The starting design is a nanobody modelled against an aspartyl-phosphate phosphatase of the Spo0E family, from Bacillaceae. It sits across a helical face and an adjoining loop.

Target: MFRIDDPKVGANMNEKLDKEKELWNKINLLREEMVRTAKNKNLDFLDDEVLALSQALNKLLNEYEKLLHEK

Starting nanobody: EVQLVESGGGLVKPGGSLRLSCAASGFTSGVYSMAWFRQAPGKEREFVSKIIANGSTSYADSVKGRFTISRDNAKNSLYLQMNSLRAEDTAVYYCARGGPSGFTVKIIWGQGTLVTVSS

Structure prediction before any mutation:
Amino acid sequence: MFRIDDPKVGANMNEKLDKEKELWNKINLLREEMVRTAKNKNLDFLDDEVLALSQALNKLLNEYEKLLHEK
Amino acid sequence: EVQLVESGGGLVKPGGSLRLSCAASGFTSGVYSMAWFRQAPGKEREFVSKIIANGSTSYADSVKGRFTISRDNAKNSLYLQMNSLRAEDTAVYYCARGGPSGFTVKIIWGQGTLVTVSS
Repeated sequence: MFRIDDPKVGANMNEKLDKEKELWNKINLLREEMVRTAKNKNLDFLDDEVLALSQALNKLLNEYEKLLHEK
Repeated sequence: EVQLVESGGGLVKPGGSLRLSCAASGFTSGVYSMAWFRQAPGKEREFVSKIIANGSTSYADSVKGRFTISRDNAKNSLYLQMNSLRAEDTAVYYCARGGPSGFTVKIIWGQGTLVTVSS
């Protein structure tokens, strides 16, 4: 059982939260780009560029899920 | 439940014609990008043709001038008219829908219909 008042434990928790926030911001920006690209392509969600952005976004979402479940 | 059900496949001689159908249910197909893909034995699934919401179409180079994609929004159905068929057109043909799902894009696939072009 770790103690929250330990300076080393507190610093590790803040670093994790910073990584979570940074990754979430990247996810939102990439999703905005995917949606914008689809709109420019007349909502063609089978367009190669849109699908590539969707795949990149899925990788970030998987990374975020792993980060949330790290100790 | 969202479903895509292909039909119209069969055996045809080279130079012949077939018309494939894809019946869509559980969604309105006219607001999505819809496509035909095909997969020959031992090969990767490859793009054949698509039609997007505004009605624009595109085709793989190997089928241009021989295949025509169309959509009937009243019947919620997608079609592929295949003319001047060749042995290399032999494949399982799949109907597909591309659209947003949560944060990303999801492709929904049908079960496939077999087209065999043989002497």

Numbering is sequential along each chain, not by an antibody scheme. In the binder's CDR3, Phe103, Thr104 and Val105 lie along the helices, while Pro100 and Ile107 reach the target loop at Phe45 and Leu46. Binder Ser33, Lys50 and Ile52 gather around that loop's Asp44. All interfaces are predicted, and changes in binding are computed from them rather than measured. Each mutant is compared with the parent sequence, the best design so far.

## Mutant 1

What does I52L do in CDR2?

The mutant is expected to be a weaker binder. Leucine rests against target Asp44 just as isoleucine does, so the contacts leave the decline unexplained.

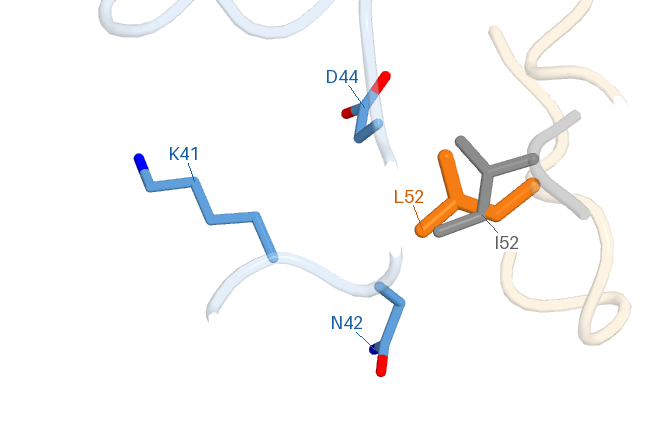
I52L, with the old side chain gray, the new one orange, and target Lys41, Asn42 and Asp44 blue. These views use one predicted model apiece and draw its polar contacts as dashes; the text goes by what most predictions agree on, which may be fewer bonds.

## Mutant 2

How do F103L and I107P fare in CDR3?

A much weaker binder is expected, with no reliable placement on the target. In the parent sequence, Phe103 contacts target Trp24, Ile27, Arg31 and Leu61, and Ile107 meets Leu46 and Leu51. Both substitutions reduce hydrophobic surface, and proline may also distort the backbone.

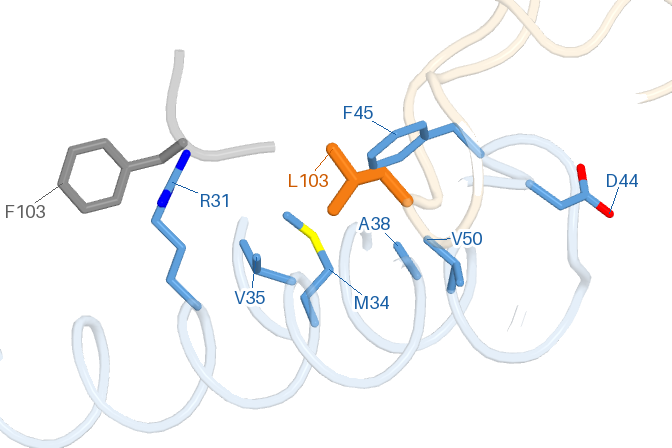
The F103L-containing mutant overlaid on the earlier pose, with target Arg31, Met34 and Phe45.

## Mutant 3

What follows from A35I in CDR1 and T104Y in CDR3?

This pair is expected to give a far weaker binder, and its pose is uncertain. Binder Ala35 originally grazes target Leu46, while Thr104 lies against Leu57 and Asn58. Either larger side chain could cause crowding.

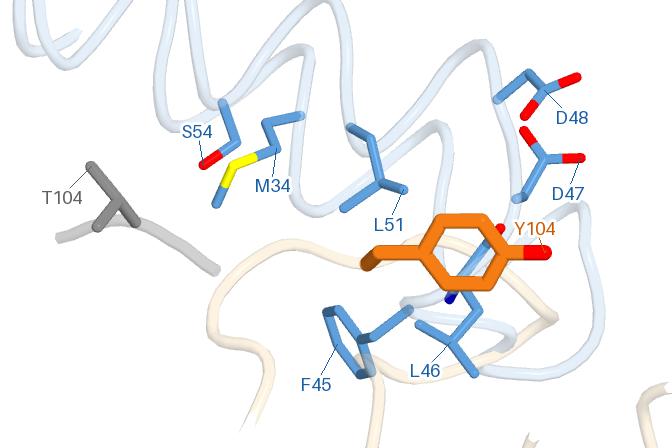
The T104Y-containing mutant superimposed on the earlier pose, with target Phe45, Leu46 and Ser54.

## Mutant 4

What if I52H accompanies F103L?

The expectation is a much weaker binder. The substitutions alter side chains facing both target Asp44 and the helical patch around Trp24. With no dependable pose, their effects cannot be separated.

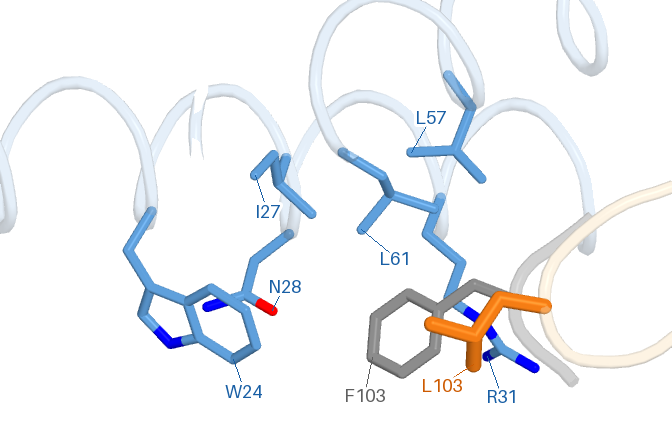
F103L beside target Trp24, Ile27, Arg31 and Leu61.

## Mutant 5

What does T104Y do alone?

It is expected to make a far weaker binder, even without A35I. The model cannot settle the complex, but tyrosine's ring is plausibly too large for threonine's place against target Leu57 and Asn58.

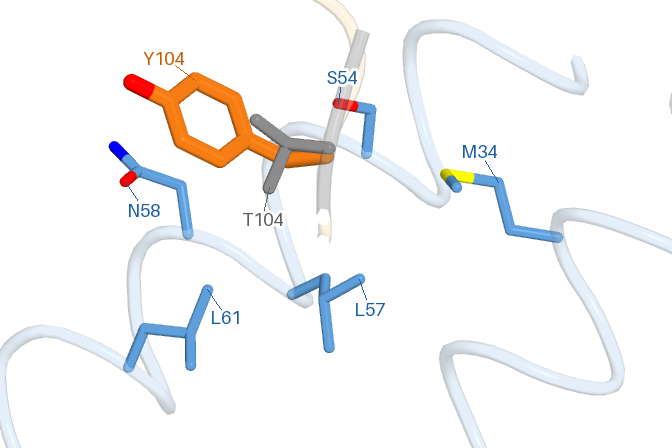
T104Y near target Ser54, Leu57 and Asn58.

## Mutant 6

How does S33N in CDR1 combine with V105L in CDR3?

The result is expected to be a much weaker binder, of uncertain orientation. Binder Ser33 originally hydrogen-bonds to target Asp44 and the Phe45 backbone, while Val105 nestles among Met34, Phe45, Leu51 and Ser54. Longer side chains may fit these spaces poorly.

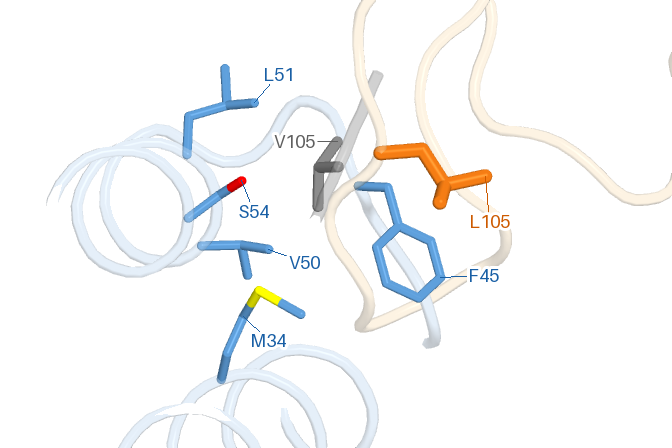
V105L laid onto the earlier pose, with target Met34, Phe45 and Leu51.

## Mutant 7

What happens when N54Q in CDR2 joins F103L?

A weaker binder is expected. Binder Asn54 only brushes target Asn42 in the parent sequence, so losing the well-packed Phe103 ring seems the likelier cause, although no trustworthy pose confirms this.

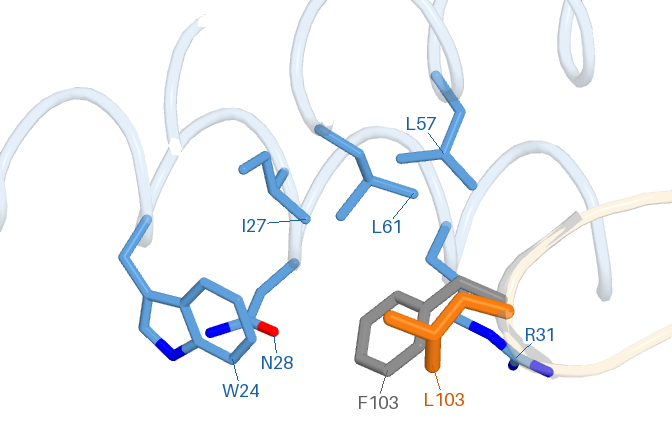
F103L facing target Trp24, Arg31 and Leu61.

## Mutant 8

What comes of S33T with G99S in CDR3?

The mutant is expected to be a comparable binder, and the parent sequence stays. Thr33 keeps the hydrogen bond to target Asp44 but loses the one to the Phe45 backbone. Ser99, like glycine, skims target Phe45, and binder Val105 loses contact with target Met34.

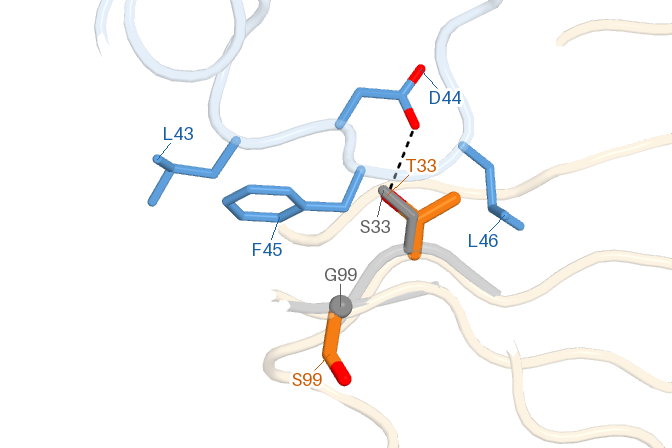
S33T and G99S by target Asp44, Phe45 and Leu46.

## Mutant 9

How does CDR3 respond to T104P and V105I?

They are expected to yield a far weaker binder, with no clear docking position. Proline could disturb the neighbouring hydrogen bond from the binder's Val105 backbone to target Ser54, and isoleucine could overfill valine's space.

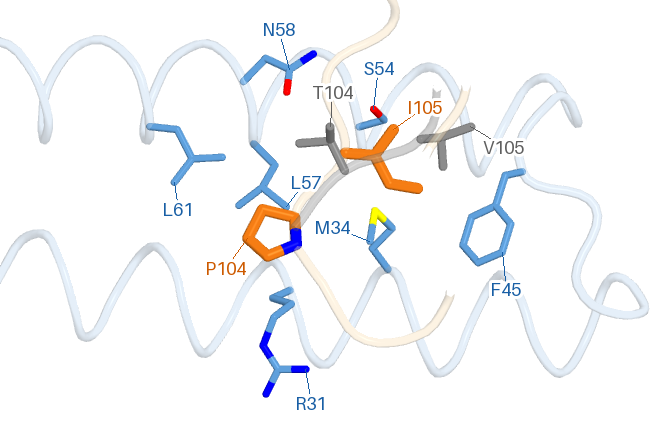
T104P and V105I among target Met34, Phe45, Ser54 and Leu57.

## Mutant 10

What does G99S do by itself?

This mutant is expected to be a stronger binder and becomes the parent sequence. Position 99 still only grazes target Phe45, so contacts do not explain the gain. Serine may restrain CDR3 more than flexible glycine does, a benefit that S33T apparently offsets in mutant 8.

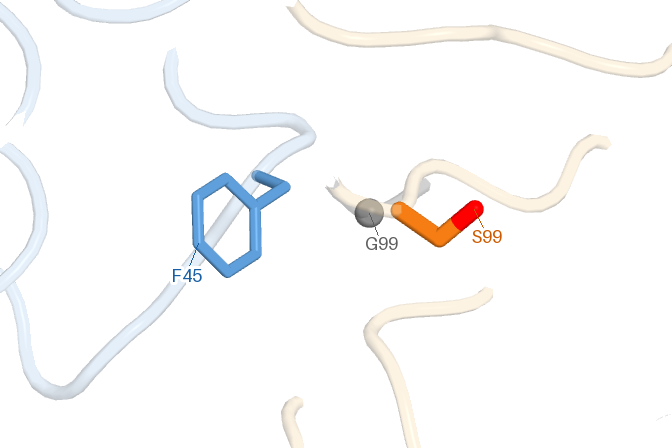
G99S next to target Phe45.

## Mutant 11

What is the effect of S99F and V105Y?

A much weaker binder is expected, and its placement is unresolved. Val105 fits against target Phe45, Leu51 and Ser54 in the parent sequence, with Ser99 at the edge of Phe45. An aromatic ring at either position may push CDR3 away.

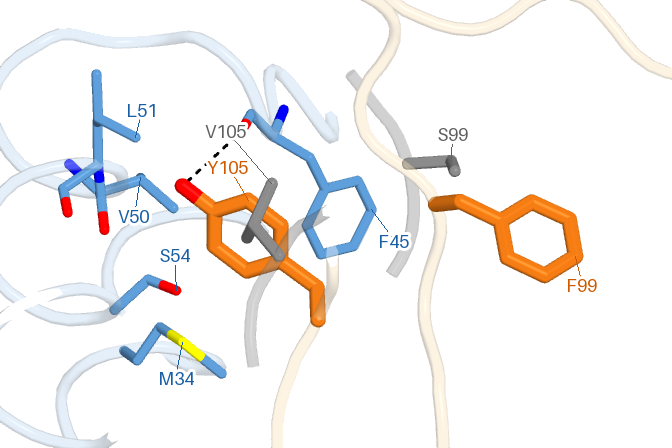
S99F and V105Y around target Phe45, Leu51 and Ser54.

## Mutant 12

Where does P100W with F103L leave the design?

It is expected to be about as strong a binder, and neither substitution is kept. Leu103 loses target Trp24 and Ile27, while Trp100 reaches beyond Phe45 to Met34, Val35 and Ala38. Binder Ser33 trades its hydrogen bond with target Asp44 for one with the Leu43 backbone. Tryptophan's added packing may compensate for the lost ring.

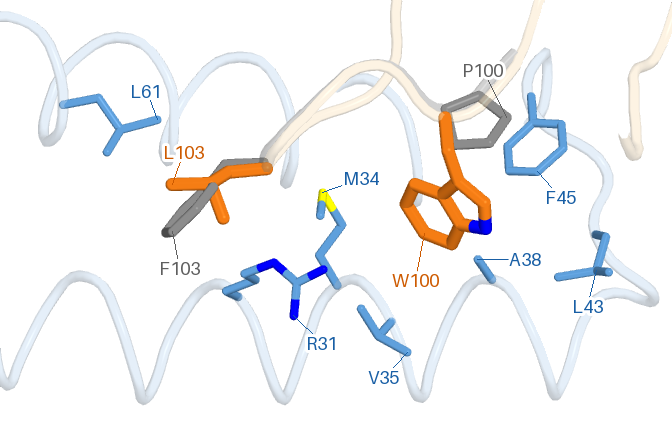
P100W and F103L with target Arg31, Met34, Val35 and Phe45.

## Mutant 13

What about Y32I in CDR1 with T104S?

This combination is expected to be a far weaker binder. Ile32 gives up tyrosine's contact with target Phe45. Ser104 touches target Ser54 and hydrogen-bonds to Asn58, but leaves Leu57. Lost hydrophobic packing at either site may outweigh the new polar contact.

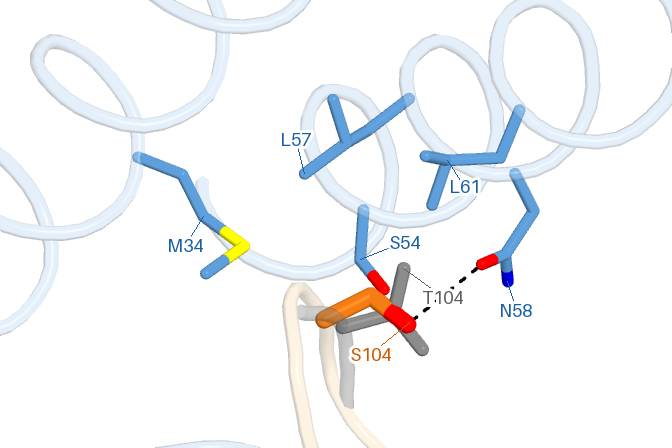
T104S alongside target Ser54, Leu57 and Asn58.

## Mutant 14

How do S33A and P100L perform together?

They are expected to produce a stronger binder, and both enter the parent sequence. Ala33 stays against target Leu46 despite losing the Asp44 hydrogen bond, and Leu100 retains Phe45. Binder Val31 now meets target Leu43 and Phe45, suggesting a closer hydrophobic fit, though neither substitution can be credited alone.

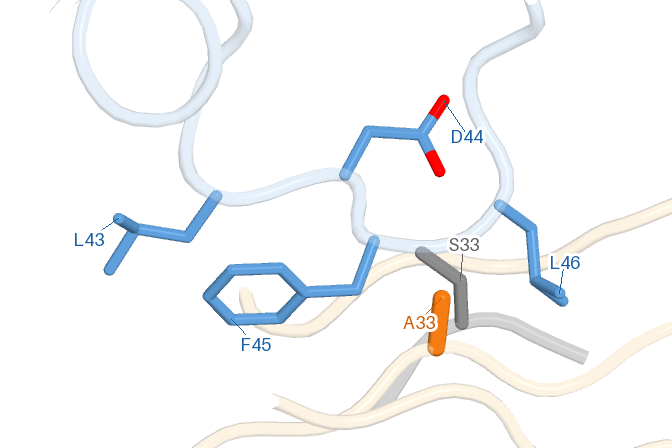
S33A beside target Leu43, Asp44, Phe45 and Leu46.

## Mutant 15

What changes with L100I and F103W?

A binder of similar strength is expected, so the parent sequence stands. Ile100 still contacts target Phe45. Trp103 keeps phenylalanine's partners and adds a backbone hydrogen bond to target Arg31, without evident net benefit.

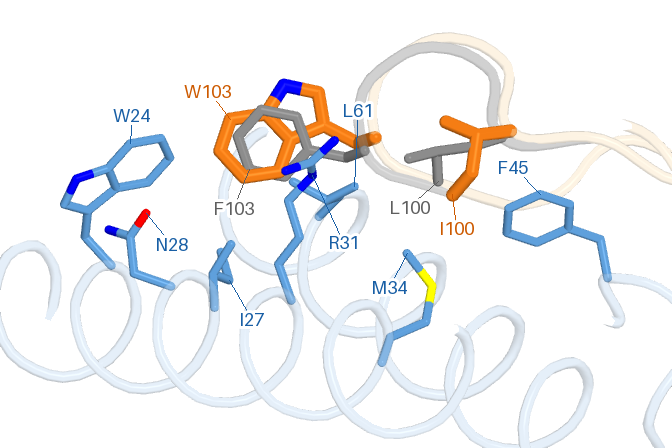
L100I and F103W near target Trp24, Arg31 and Phe45.

## Mutant 16

What results from V31W in CDR1 and K50N in CDR2?

The mutant is expected to be a much weaker binder and cannot be placed reliably. Neutral asparagine cannot replace Lys50's salt bridge to target Asp44, and tryptophan may crowd valine's site at target Leu43 and Phe45. Either could be responsible.

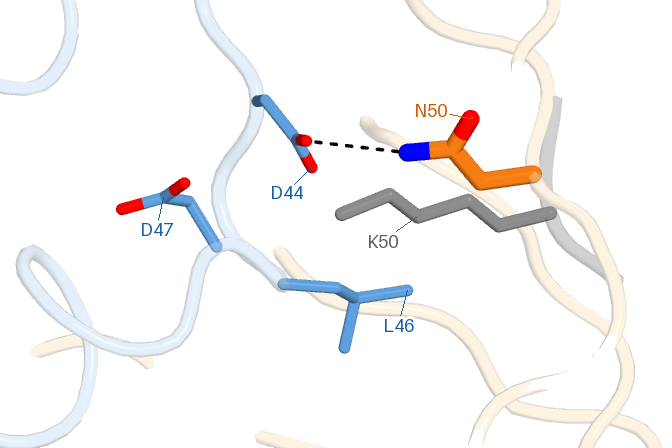
K50N with target Asp44, Leu46 and Asp47.

## Mutant 17

What do F103M and T104N bring?

A stronger binder is expected, and both are carried forward. Met103 leaves target Trp24 and Ile27 but keeps Arg31 and Leu61, adding a backbone hydrogen bond to Arg31. Asn104 retains target Leu57 and hydrogen-bonds to the side chain and backbone of Ser54. Binder Val105 regains target Met34 while losing Leu51 and its own bond to Ser54. The new hydrogen bonds may outweigh these losses, but the gain belongs to the pair.

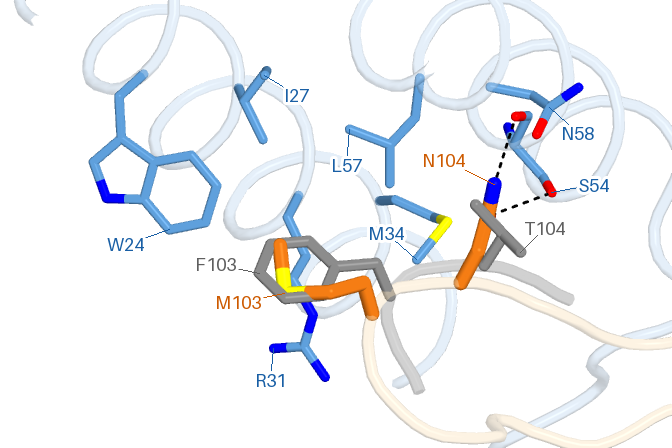
F103M and T104N against target Arg31, Ser54 and Leu57.

## Mutant 18

How do G98Y and I107L fare in CDR3?

They are expected to make a far weaker binder, with no convincing pose. Gly98 originally skims target Phe45 and Leu46, perhaps leaving no room for tyrosine. Leucine's different branching may also upset Ile107's fit against target Leu46 and Leu51.

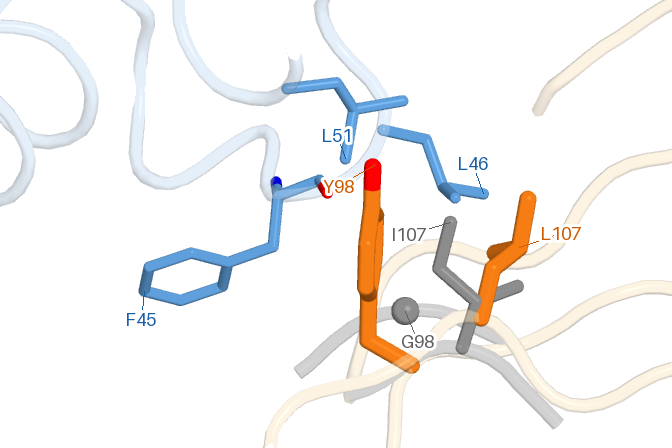
G98Y and I107L overlaid on the earlier pose, with target Phe45, Leu46 and Leu51.

## What this target wants

The best design overall is mutant 17: EVQLVESGGGLVKPGGSLRLSCAASGFTSGVYAMAWFRQAPGKEREFVSKIIANGSTSYADSVKGRFTISRDNAKNSLYLQMNSLRAEDTAVYYCARGSLSGMNVKIIWGQGTLVTVSS

It carries S33A, G99S, P100L, F103M and T104N, has a confidently predicted interface, and is expected to be a much stronger binder than the start.

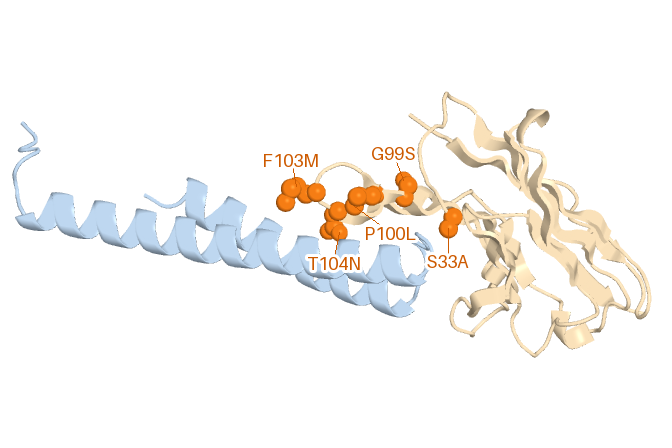
The final complex, with the target pale blue, the binder pale orange and the substituted side chains as orange spheres.

At the target loop, the predictions favor hydrophobic coverage: binder Val31 on Leu43, Leu100 on Phe45, and Ala33 and Ile107 on Leu46. Binder Lys50 supplies a positive charge for target Asp44, with Ile52 alongside, and serine is preferred to glycine at 99.

Along the helices, they favor backbone hydrogen bonds from binder Gly102 and Met103 to target Arg31, and a hydrophobic side chain at 103 that need not be aromatic when paired with Asn104. That compact polar neighbour bonds to target Ser54, while binder Val105 fits against target Met34 and Phe45.

The predictions argue directly against Tyr104 and Leu52 in the binder. Evidence from paired substitutions also cautions against enlarging 98 or 105, placing proline at 104 or 107, and giving up Tyr32 or Lys50.